Engineer: The target is a thioesterase domain-containing protein from Negativicutes: MELTELQRQIMRFYHHNPFVEYLHMQVEPLADGGVQLVLPIDEMHTNLYGIAHGGVLMTMADTAMGAACLACNKKVVTLSLTTDFMHAVPLTEKVIAHARVLHDGRHTMTCECELQNKEGKVFAKGHANFYVLGKFVE

The starting design is a 63-residue minibinder: SEAARNAELERQIAEVIREIREGVDPEDAGRTERHIANAIRVSDDPQEALNTLRWLKQVVVDQ

Co-folded model of the target and the binder:
């Protein structure tokens, strides 16, 4: 599929993000013009018992919700983040984080996010508030 | 056949990787190699890898 110019800019932004790269998170375009995050869980992401570390899942949620703000052409920083963990994520899972904007304000953004597998099982839900720094692209 | 389809997908994957390497800004080459590797790592099958690599090309070459 052909990327929109905004999707290209979002994906390029994360192409240069060393934390996203370090965790091996993949940014994928969505048909609606935004992006989602995909992460196959491996040993670097897990505790000693082979389940995903909550901090990794929080990072996925925060990143996905921030990307949803970029899809509204707003660059942001996180003010608050809450993640509810409902199911353990075993080592072989591939986690998909898809976020949506609940409030698109001049100074703040509010988002939510679901972390699920390709079969639709929801492992965790995120909610975040962001401060708007300005336009993402002029 | 399945074998013929897989061989064609592998040829297409090799071609898109070559295009990325030839077209990428030299300042991004090292990082882009790591992203090529990750596109393969996150994919369940060759078609998924090809799709992800084609998106990567649009980001780093077709800008």
């Amino acid at each position: 599929m052909e990327l929109t110019e905004l999707q290209r800019q979002i994906m390029r932004f994360y192409h240069h993000n060393p934390f996203v790269e370090y965790l091996h998170m993949q940014v994928e375009p969505l048909a609606d013009g935004g992006v989602q995050l995909v992460l196959p869980i491996d040993e670097m992401h897990t505790n000693l018992y082979g389940i995903a570390h909550g901090g990794v899942l929080m990072t996925m949620a925060d990143t996905a919700m921030g990307a949803a703000c970029l899809a509204c052409n707003k660059k942001v920083v996180t003010l608050s983040l809450t993640t509810d963990f409902m199911h353990a994520v075993p080592l072989t899972e591939k986690v998909i984080a898809h976020a949506r904007v609940l409030h698109d304000g001049r100074h703040t953004m509010t988002c939510e996010c679901e972390l699920q597998n390709k079969e639709g099982k929801v492992f965790a839900k995120g909610h975040a508030n962001f401060y708007v720094l300005g336009k993402f692209v002029e | 056949s399945e074998a013929a389809r897989n061989a064609e997908l592998e040829r297409q994957i090799a071609e898109v990787i070559r295009e990325i390497r030839e077209g990428v800004d030299p300042e991004d080459a090292g990082r882009t190699e790591r992203h090529i590797a990750n596109a393969i790592r996150v994919s369940d099958d060759p078609q998924e890898a090809l799709n992800t690599l084609r998106w990567l090309k649009q980001v780093v070459v077709d800008q």

Where do they meet?

Analyst: The binder's second helix runs from the target's His15, His16 and Glu21 past His24 to Gln26 and Pro40. Its third helix reaches the target's N-terminus, Met11, Arg12 and Pro29, and acidic binder residues pair with the target's Lys94 and Lys118. Every structure and outcome here is computed, and none is measured.

Engineer: With that design as the template, what does p.Arg34Val + p.Gln63Asn do to the binder?

Analyst: It is predicted to impair binding severely. Valine still touches the target's Glu21 but cannot keep arginine's salt bridge. At the binder's tail, the shorter asparagine loses the hydrogen bond to the target's Arg12. Either loss could matter.

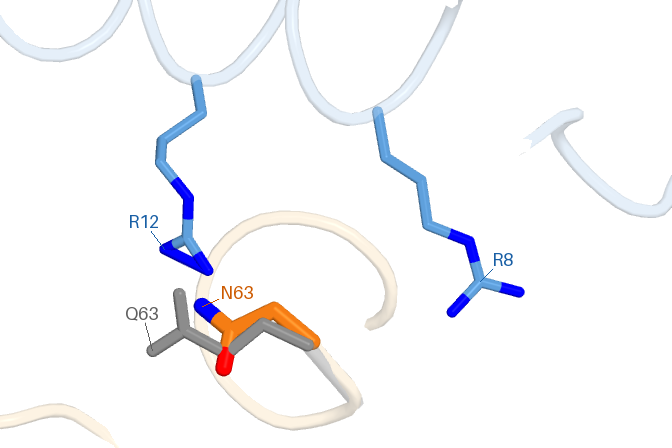
The p.Gln63Asn site near the target's Arg8 and Arg12, with the old side chain gray, the new one orange and target residues blue. Throughout, dashed lines are the polar contacts of just the one model drawn; the text goes by what most predictions agree on, which may be fewer bonds.

Engineer: And p.Arg34Gln + p.Glu48Lys?

Analyst: That is a large predicted loss. Neutral glutamine leaves the target's Glu21 for His24. The charge reversal at binder position 48 trades a salt bridge with the target's Lys94 for one with its Glu28, which apparently cannot compensate for two broken pairs.

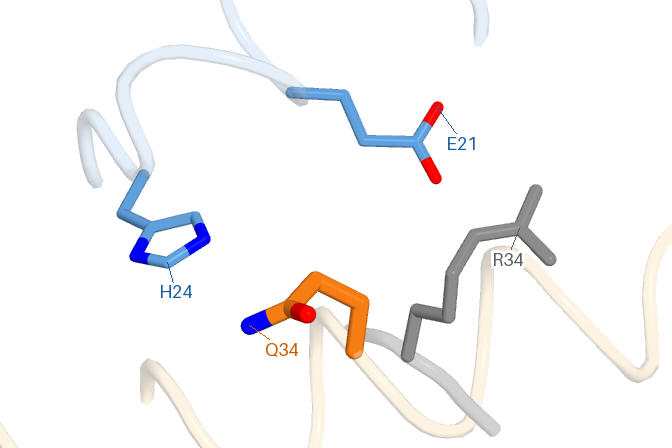
The p.Arg34Gln site with the target's Glu21 and His24.

Engineer: How does p.Asn38Met + p.Val60Ala fare?

Analyst: It is expected to be a weaker binder. Methionine rests against the target's His24 but lacks the amide that hydrogen-bonded to its backbone, while alanine scarcely reaches the target's His15. The binder's Arg31 also loses its salt bridge to Glu21.

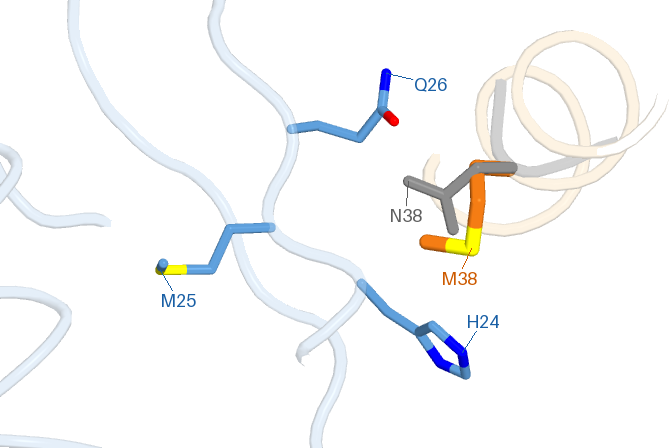
The p.Asn38Met site beside the target's His24, Met25 and Gln26.

Engineer: What about p.Arg31Ala + p.Arg34Leu?

Analyst: Expect a sharp reduction in affinity. Both binder arginines pair with the target's Glu21, and neither replacement can. Leucine keeps some contact there, but alanine also gives up the packing against the target's His15 and His16.

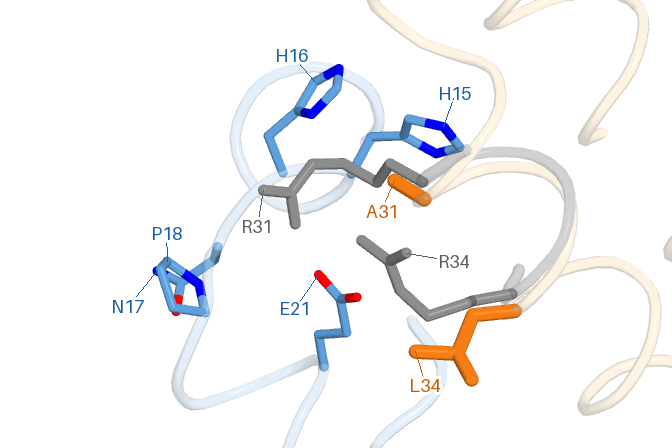
The p.Arg31Ala + p.Arg34Leu sites with the target's His15, His16 and Glu21.

Engineer: What happens with p.Ala39Gln + p.Gln58Arg?

Analyst: The pair is predicted to be damaging. The binder's new Gln39 gains a hydrogen bond to the target's Gln26. However, Arg58 only leans on the target's Leu3, whereas glutamine hydrogen-bonds to the backbone of Met1 and Leu3. Losing that anchor may outweigh the gain.

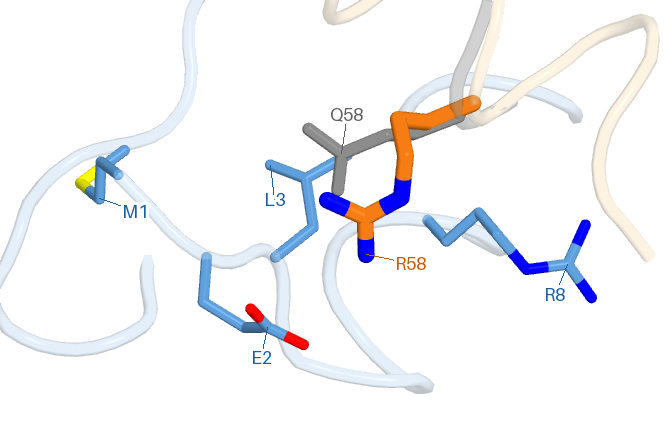
The p.Gln58Arg site with the target's Met1, Glu2, Leu3 and Arg8.

Engineer: And p.Arg31His + p.Asn38Tyr?

Analyst: A much weaker binder is expected. Histidine, shorter and mostly neutral, keeps the target's His15 but loses His16 and the Glu21 salt bridge. Tyrosine touches the target's His24 without bonding to its backbone. Ring packing seems a poor substitute for these polar links.

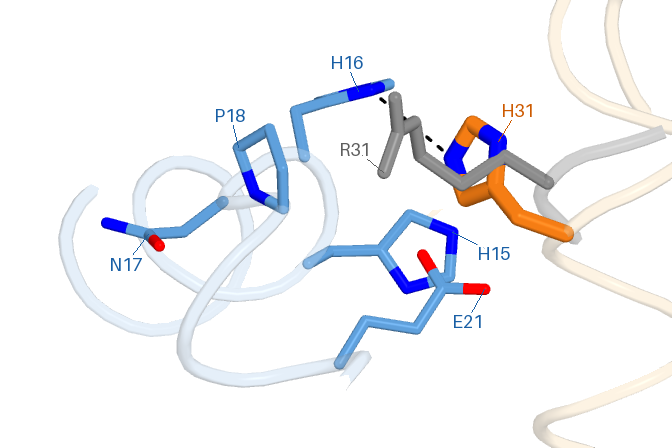
The p.Arg31His site near the target's His15, His16 and Glu21.

Engineer: What is the outlook for p.Arg31Tyr + p.His35Asp?

Analyst: It is predicted to be highly damaging. No reliable binding arrangement emerges, so new contacts cannot be described. Removing a positive charge and adding a negative one near the target's Glu21 is a plausible cause.

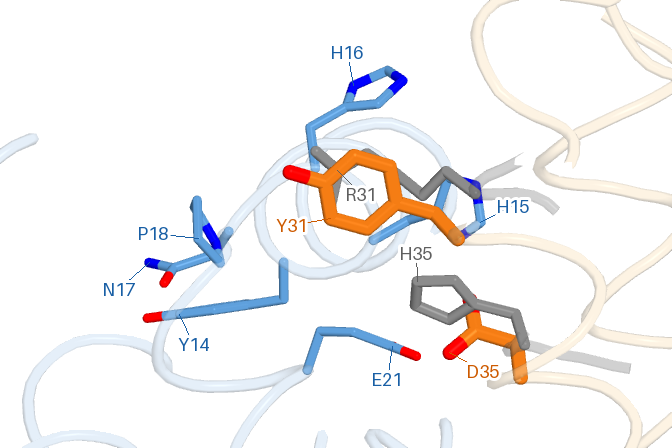
The p.Arg31Tyr + p.His35Asp sites with the target's His15, His16 and Glu21.

Engineer: How about p.His35Ser + p.Thr52Ala?

Analyst: This is predicted to improve binding, and it becomes the template. Serine hydrogen-bonds to the target's His15, replacing histidine's packing and backbone bond. Alanine largely withdraws from the target's Gln26, which gains a hydrogen bond from the binder's Asn38. Smaller side chains may let the helices settle better, though neither mutation can be credited alone.

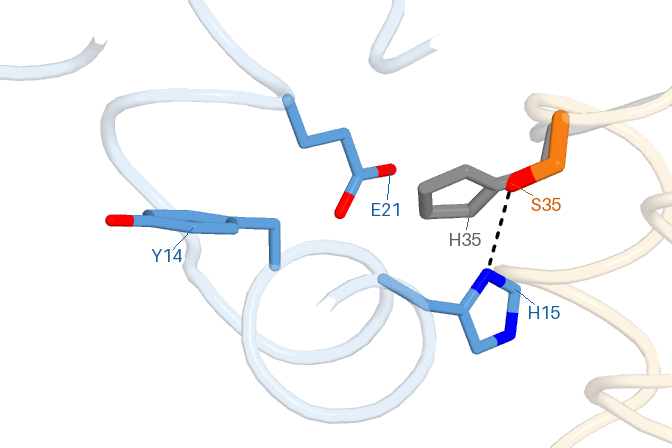
The p.His35Ser site with the target's Tyr14, His15 and Glu21.

Engineer: On that template, what does p.Asp28Glu + p.Ala39Ser do?

Analyst: It is expected to enhance affinity, so both mutations join the template. The binder's longer Glu28 retains the hydrogen bond to the target's His16. Serine adds one to the target's Gln26, which alanine hardly reaches. That bond is the visible gain, but the glutamate could also contribute.

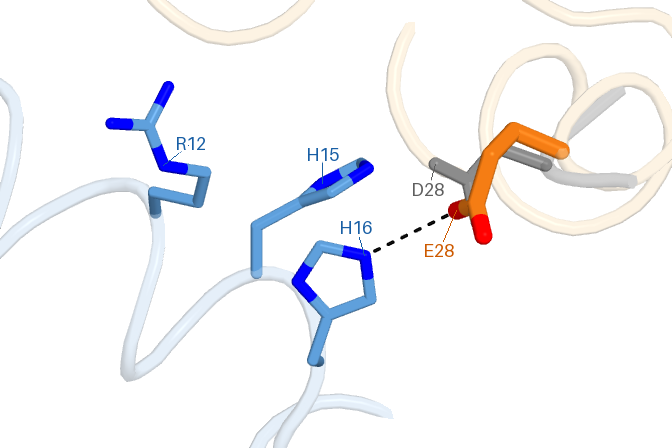
The p.Asp28Glu site with the target's Arg12, His15 and His16.

Engineer: And p.Ser35Pro + p.Val59Ala?

Analyst: The predicted loss is large. Proline gives up the hydrogen bond to the target's His15 and may distort the binder's helix; the binder's Arg31 also loses its histidine packing and salt bridge. Alanine keeps the target's Met11 but no longer packs against Arg12.

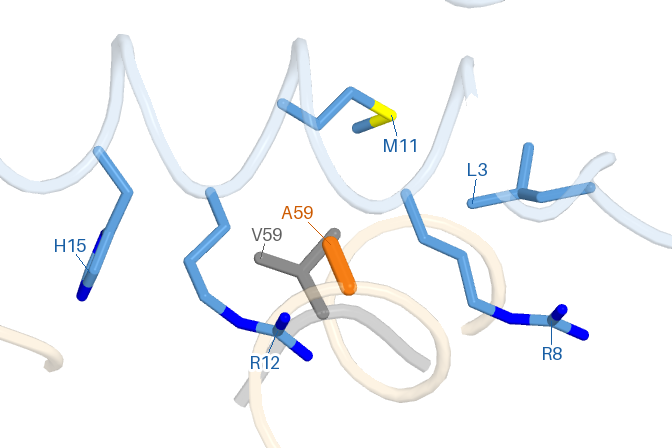
The p.Val59Ala site near the target's Met11, Arg12 and His15.

Engineer: What comes of p.Ser35Glu + p.Val42Ala?

Analyst: It is predicted to impair binding greatly, and its placement on the target is uncertain. Glutamate might be repelled by the target's Glu21, while alanine offers less surface where valine fits against the target's Gln26 and Pro40.

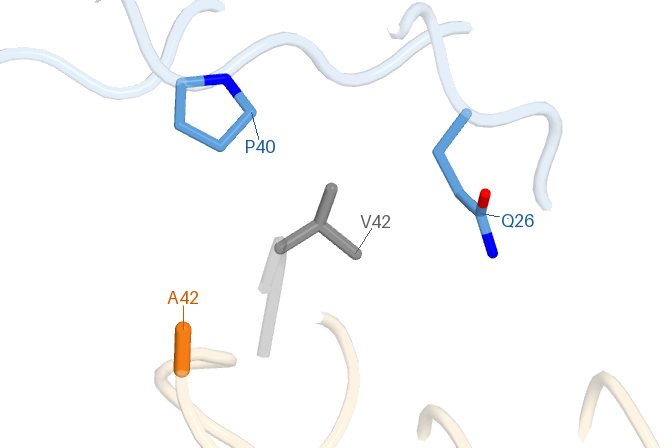
The p.Val42Ala site, laid onto the template's pose, with the target's Gln26 and Pro40.

Engineer: What about p.Arg31Thr + p.Ala52Ile?

Analyst: That is expected to reduce affinity. Threonine touches the target's His15 but loses His16 and the Glu21 salt bridge. Isoleucine adds bulk yet only grazes the target's Gln26 and Glu28, and the binder's Ser39 loses its hydrogen bond.

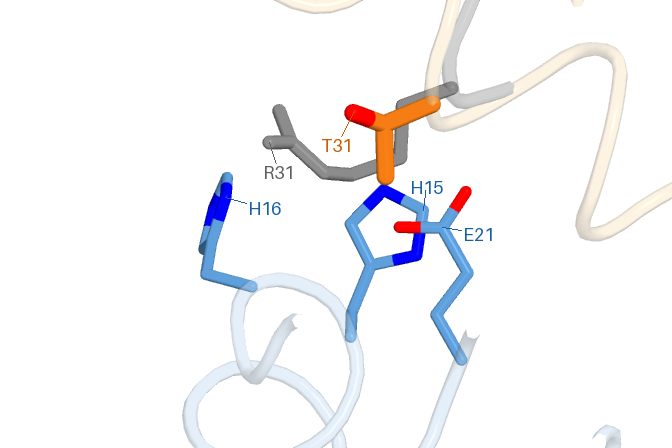
The p.Arg31Thr site with the target's His15, His16 and Glu21.

Engineer: And p.Arg31Ile + p.Asp62Trp?

Analyst: The prediction is a far weaker binder, with no dependable docked structure. Isoleucine cannot pair with the target's Glu21. The binder's Asp62 only brushes the target's Arg8, so the contacts say little about tryptophan's role.

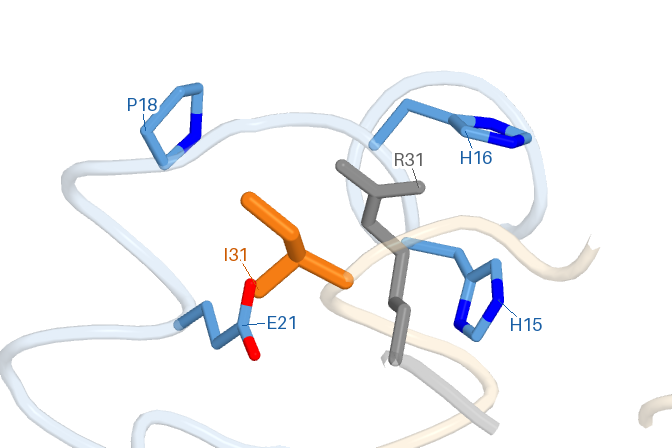
The p.Arg31Ile site, laid onto the template's pose, near the target's His15, His16 and Glu21.

Engineer: How does p.Glu28Arg + p.Arg41Lys turn out?

Analyst: It is predicted to be very damaging. Arginine touches the target's His16 without glutamate's hydrogen bond, and brings positive charge near the target's Arg12. Lysine preserves the template's salt bridge to the target's Asp42 but loses its packing on Pro40.

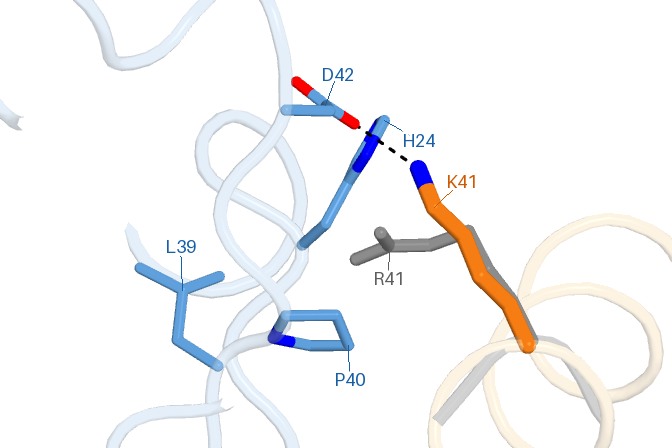
The p.Arg41Lys site with the target's His24, Pro40 and Asp42.

Engineer: What does p.Ser39Leu + p.Asp44Tyr do?

Analyst: Affinity is expected to fall steeply. Leucine turns the hydrogen bond with the target's Gln26 into simple packing. Tyrosine, in the binder's loop, gives up salt bridges to the target's Lys94 and Lys118 for a glancing contact with Thr92. That patch probably needs a negative partner.

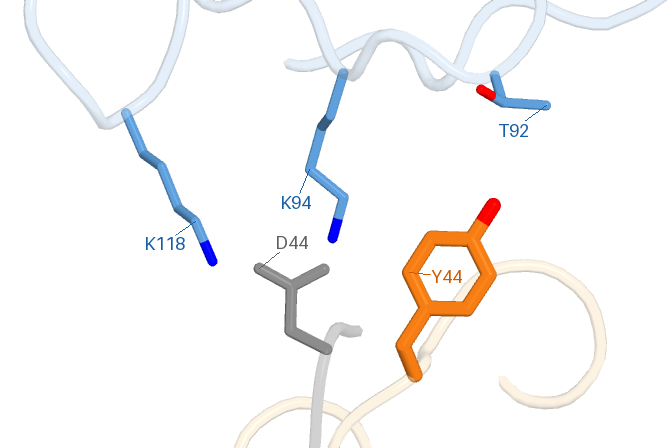
The p.Asp44Tyr site with the target's Thr92, Lys94 and Lys118.

Engineer: And restoring two starting residues with p.Ser35His + p.Ser39Ala?

Analyst: This round gives a predicted loss. Histidine makes richer contact with the target's His15, including a backbone hydrogen bond, but alanine drops the bond to Gln26. The result supports the binder's two serines together, without separating their contributions.

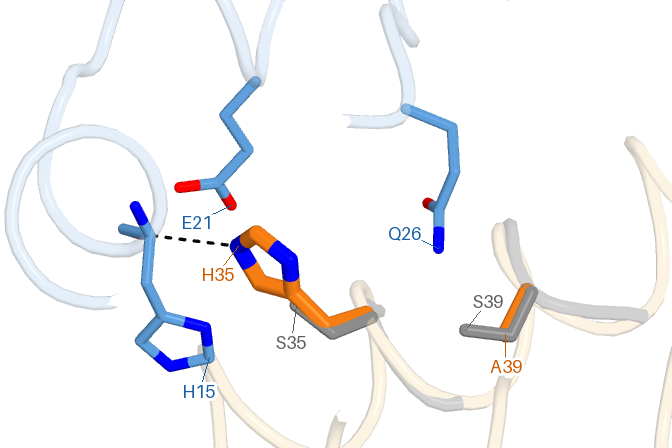
The p.Ser35His + p.Ser39Ala sites with the target's His15, Glu21 and Gln26.

Engineer: What about p.Glu28Thr + p.Ser35Tyr?

Analyst: It is predicted to impair binding markedly. Hydrogen bonds to the target's His16 and His15 both give way to packing. Tyrosine extends to the target's Gln26, and the binder's Asn38 loses its bonds to His24 and Gln26, which suggests crowding.

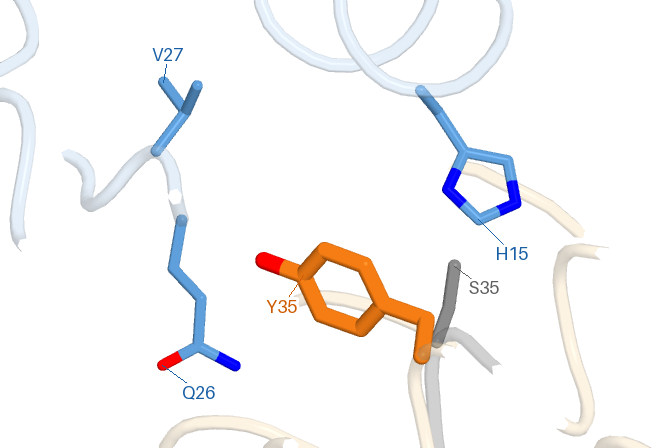
The p.Ser35Tyr site with the target's His15, Gln26 and Val27.

Engineer: And p.Asn38His + p.Val59Tyr?

Analyst: That is expected to be a much weaker binder. Histidine keeps the bond to the target's His24 backbone but loses the one to Gln26. Tyrosine spreads onto the target's Arg8 and His15, while the binder's Ser39 and Arg41 lose their polar links. The added bulk may shift the whole interface.

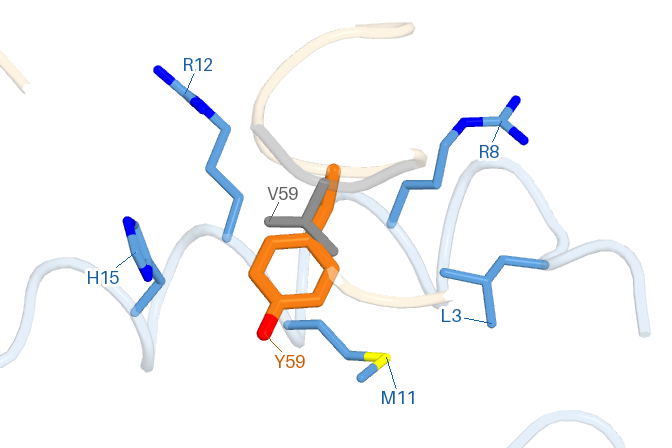
The p.Val59Tyr site with the target's Arg8, Met11, Arg12 and His15.

Engineer: How does p.Arg41Ser + p.Val59Leu fare?

Analyst: A large loss is predicted. Serine has no lasting target contact, forfeiting Pro40 and the Asp42 salt bridge. Leucine adds contact with the target's Arg8, but the binder's Asn38 loses both hydrogen bonds and its Gln58 loses the one to Met1.

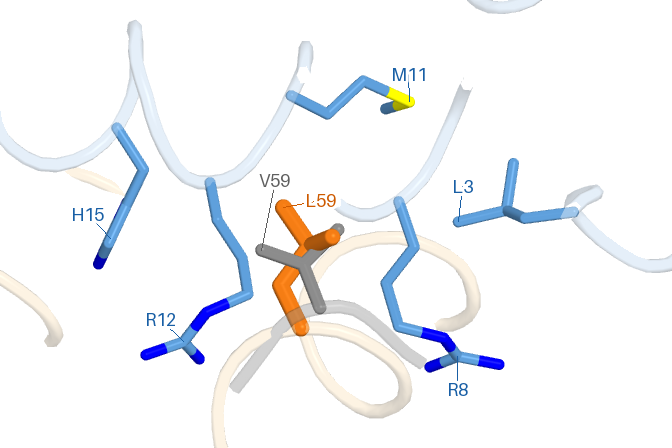
The p.Val59Leu site with the target's Arg8, Met11 and Arg12.

Engineer: Which design comes out best overall?

Analyst: The template carrying p.Asp28Glu + p.His35Ser + p.Ala39Ser + p.Thr52Ala. It has a confidently modelled interface and is expected to be a far stronger binder than the start: SEAARNAELERQIAEVIREIREGVDPEEAGRTERSIANSIRVSDDPQEALNALRWLKQVVVDQ

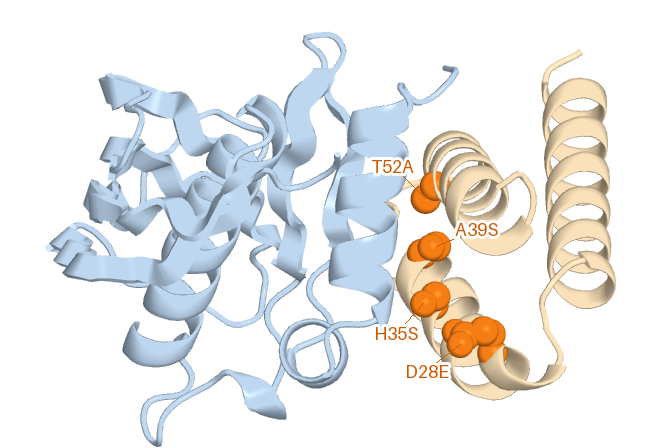
The final complex, with the target pale blue, the binder pale orange and side chains that differ from the start as orange spheres.

Engineer: So what does this target want from a binder?

Analyst: The predictions favor matched charges along the interface: binder Arg31 and Arg34 facing the target's Glu21, Arg41 facing its Asp42, and Asp44 and Glu48 facing its two lysines. Every variant replacing Arg31 is predicted to be weaker, although each carries a second mutation, as all these variants do.

They also favor well-placed hydrogen bonds: binder Glu28 to the target's His16, Ser35 to His15, Asn38 to the His24 backbone and Gln26, Ser39 to Gln26, and Gln58 to the N-terminal backbone. For packing, the binder keeps compact valines at 42, 59 and 60 and a small alanine at 52. Its Trp55 lies against the target's Leu3, Glu28 and Pro29, but is never varied.

The predictions argue against removing or reversing the paired charges, putting proline or an acid at binder position 35, resizing Val59, and replacing small polar residues with bulky ones that touch the target but give up hydrogen bonds.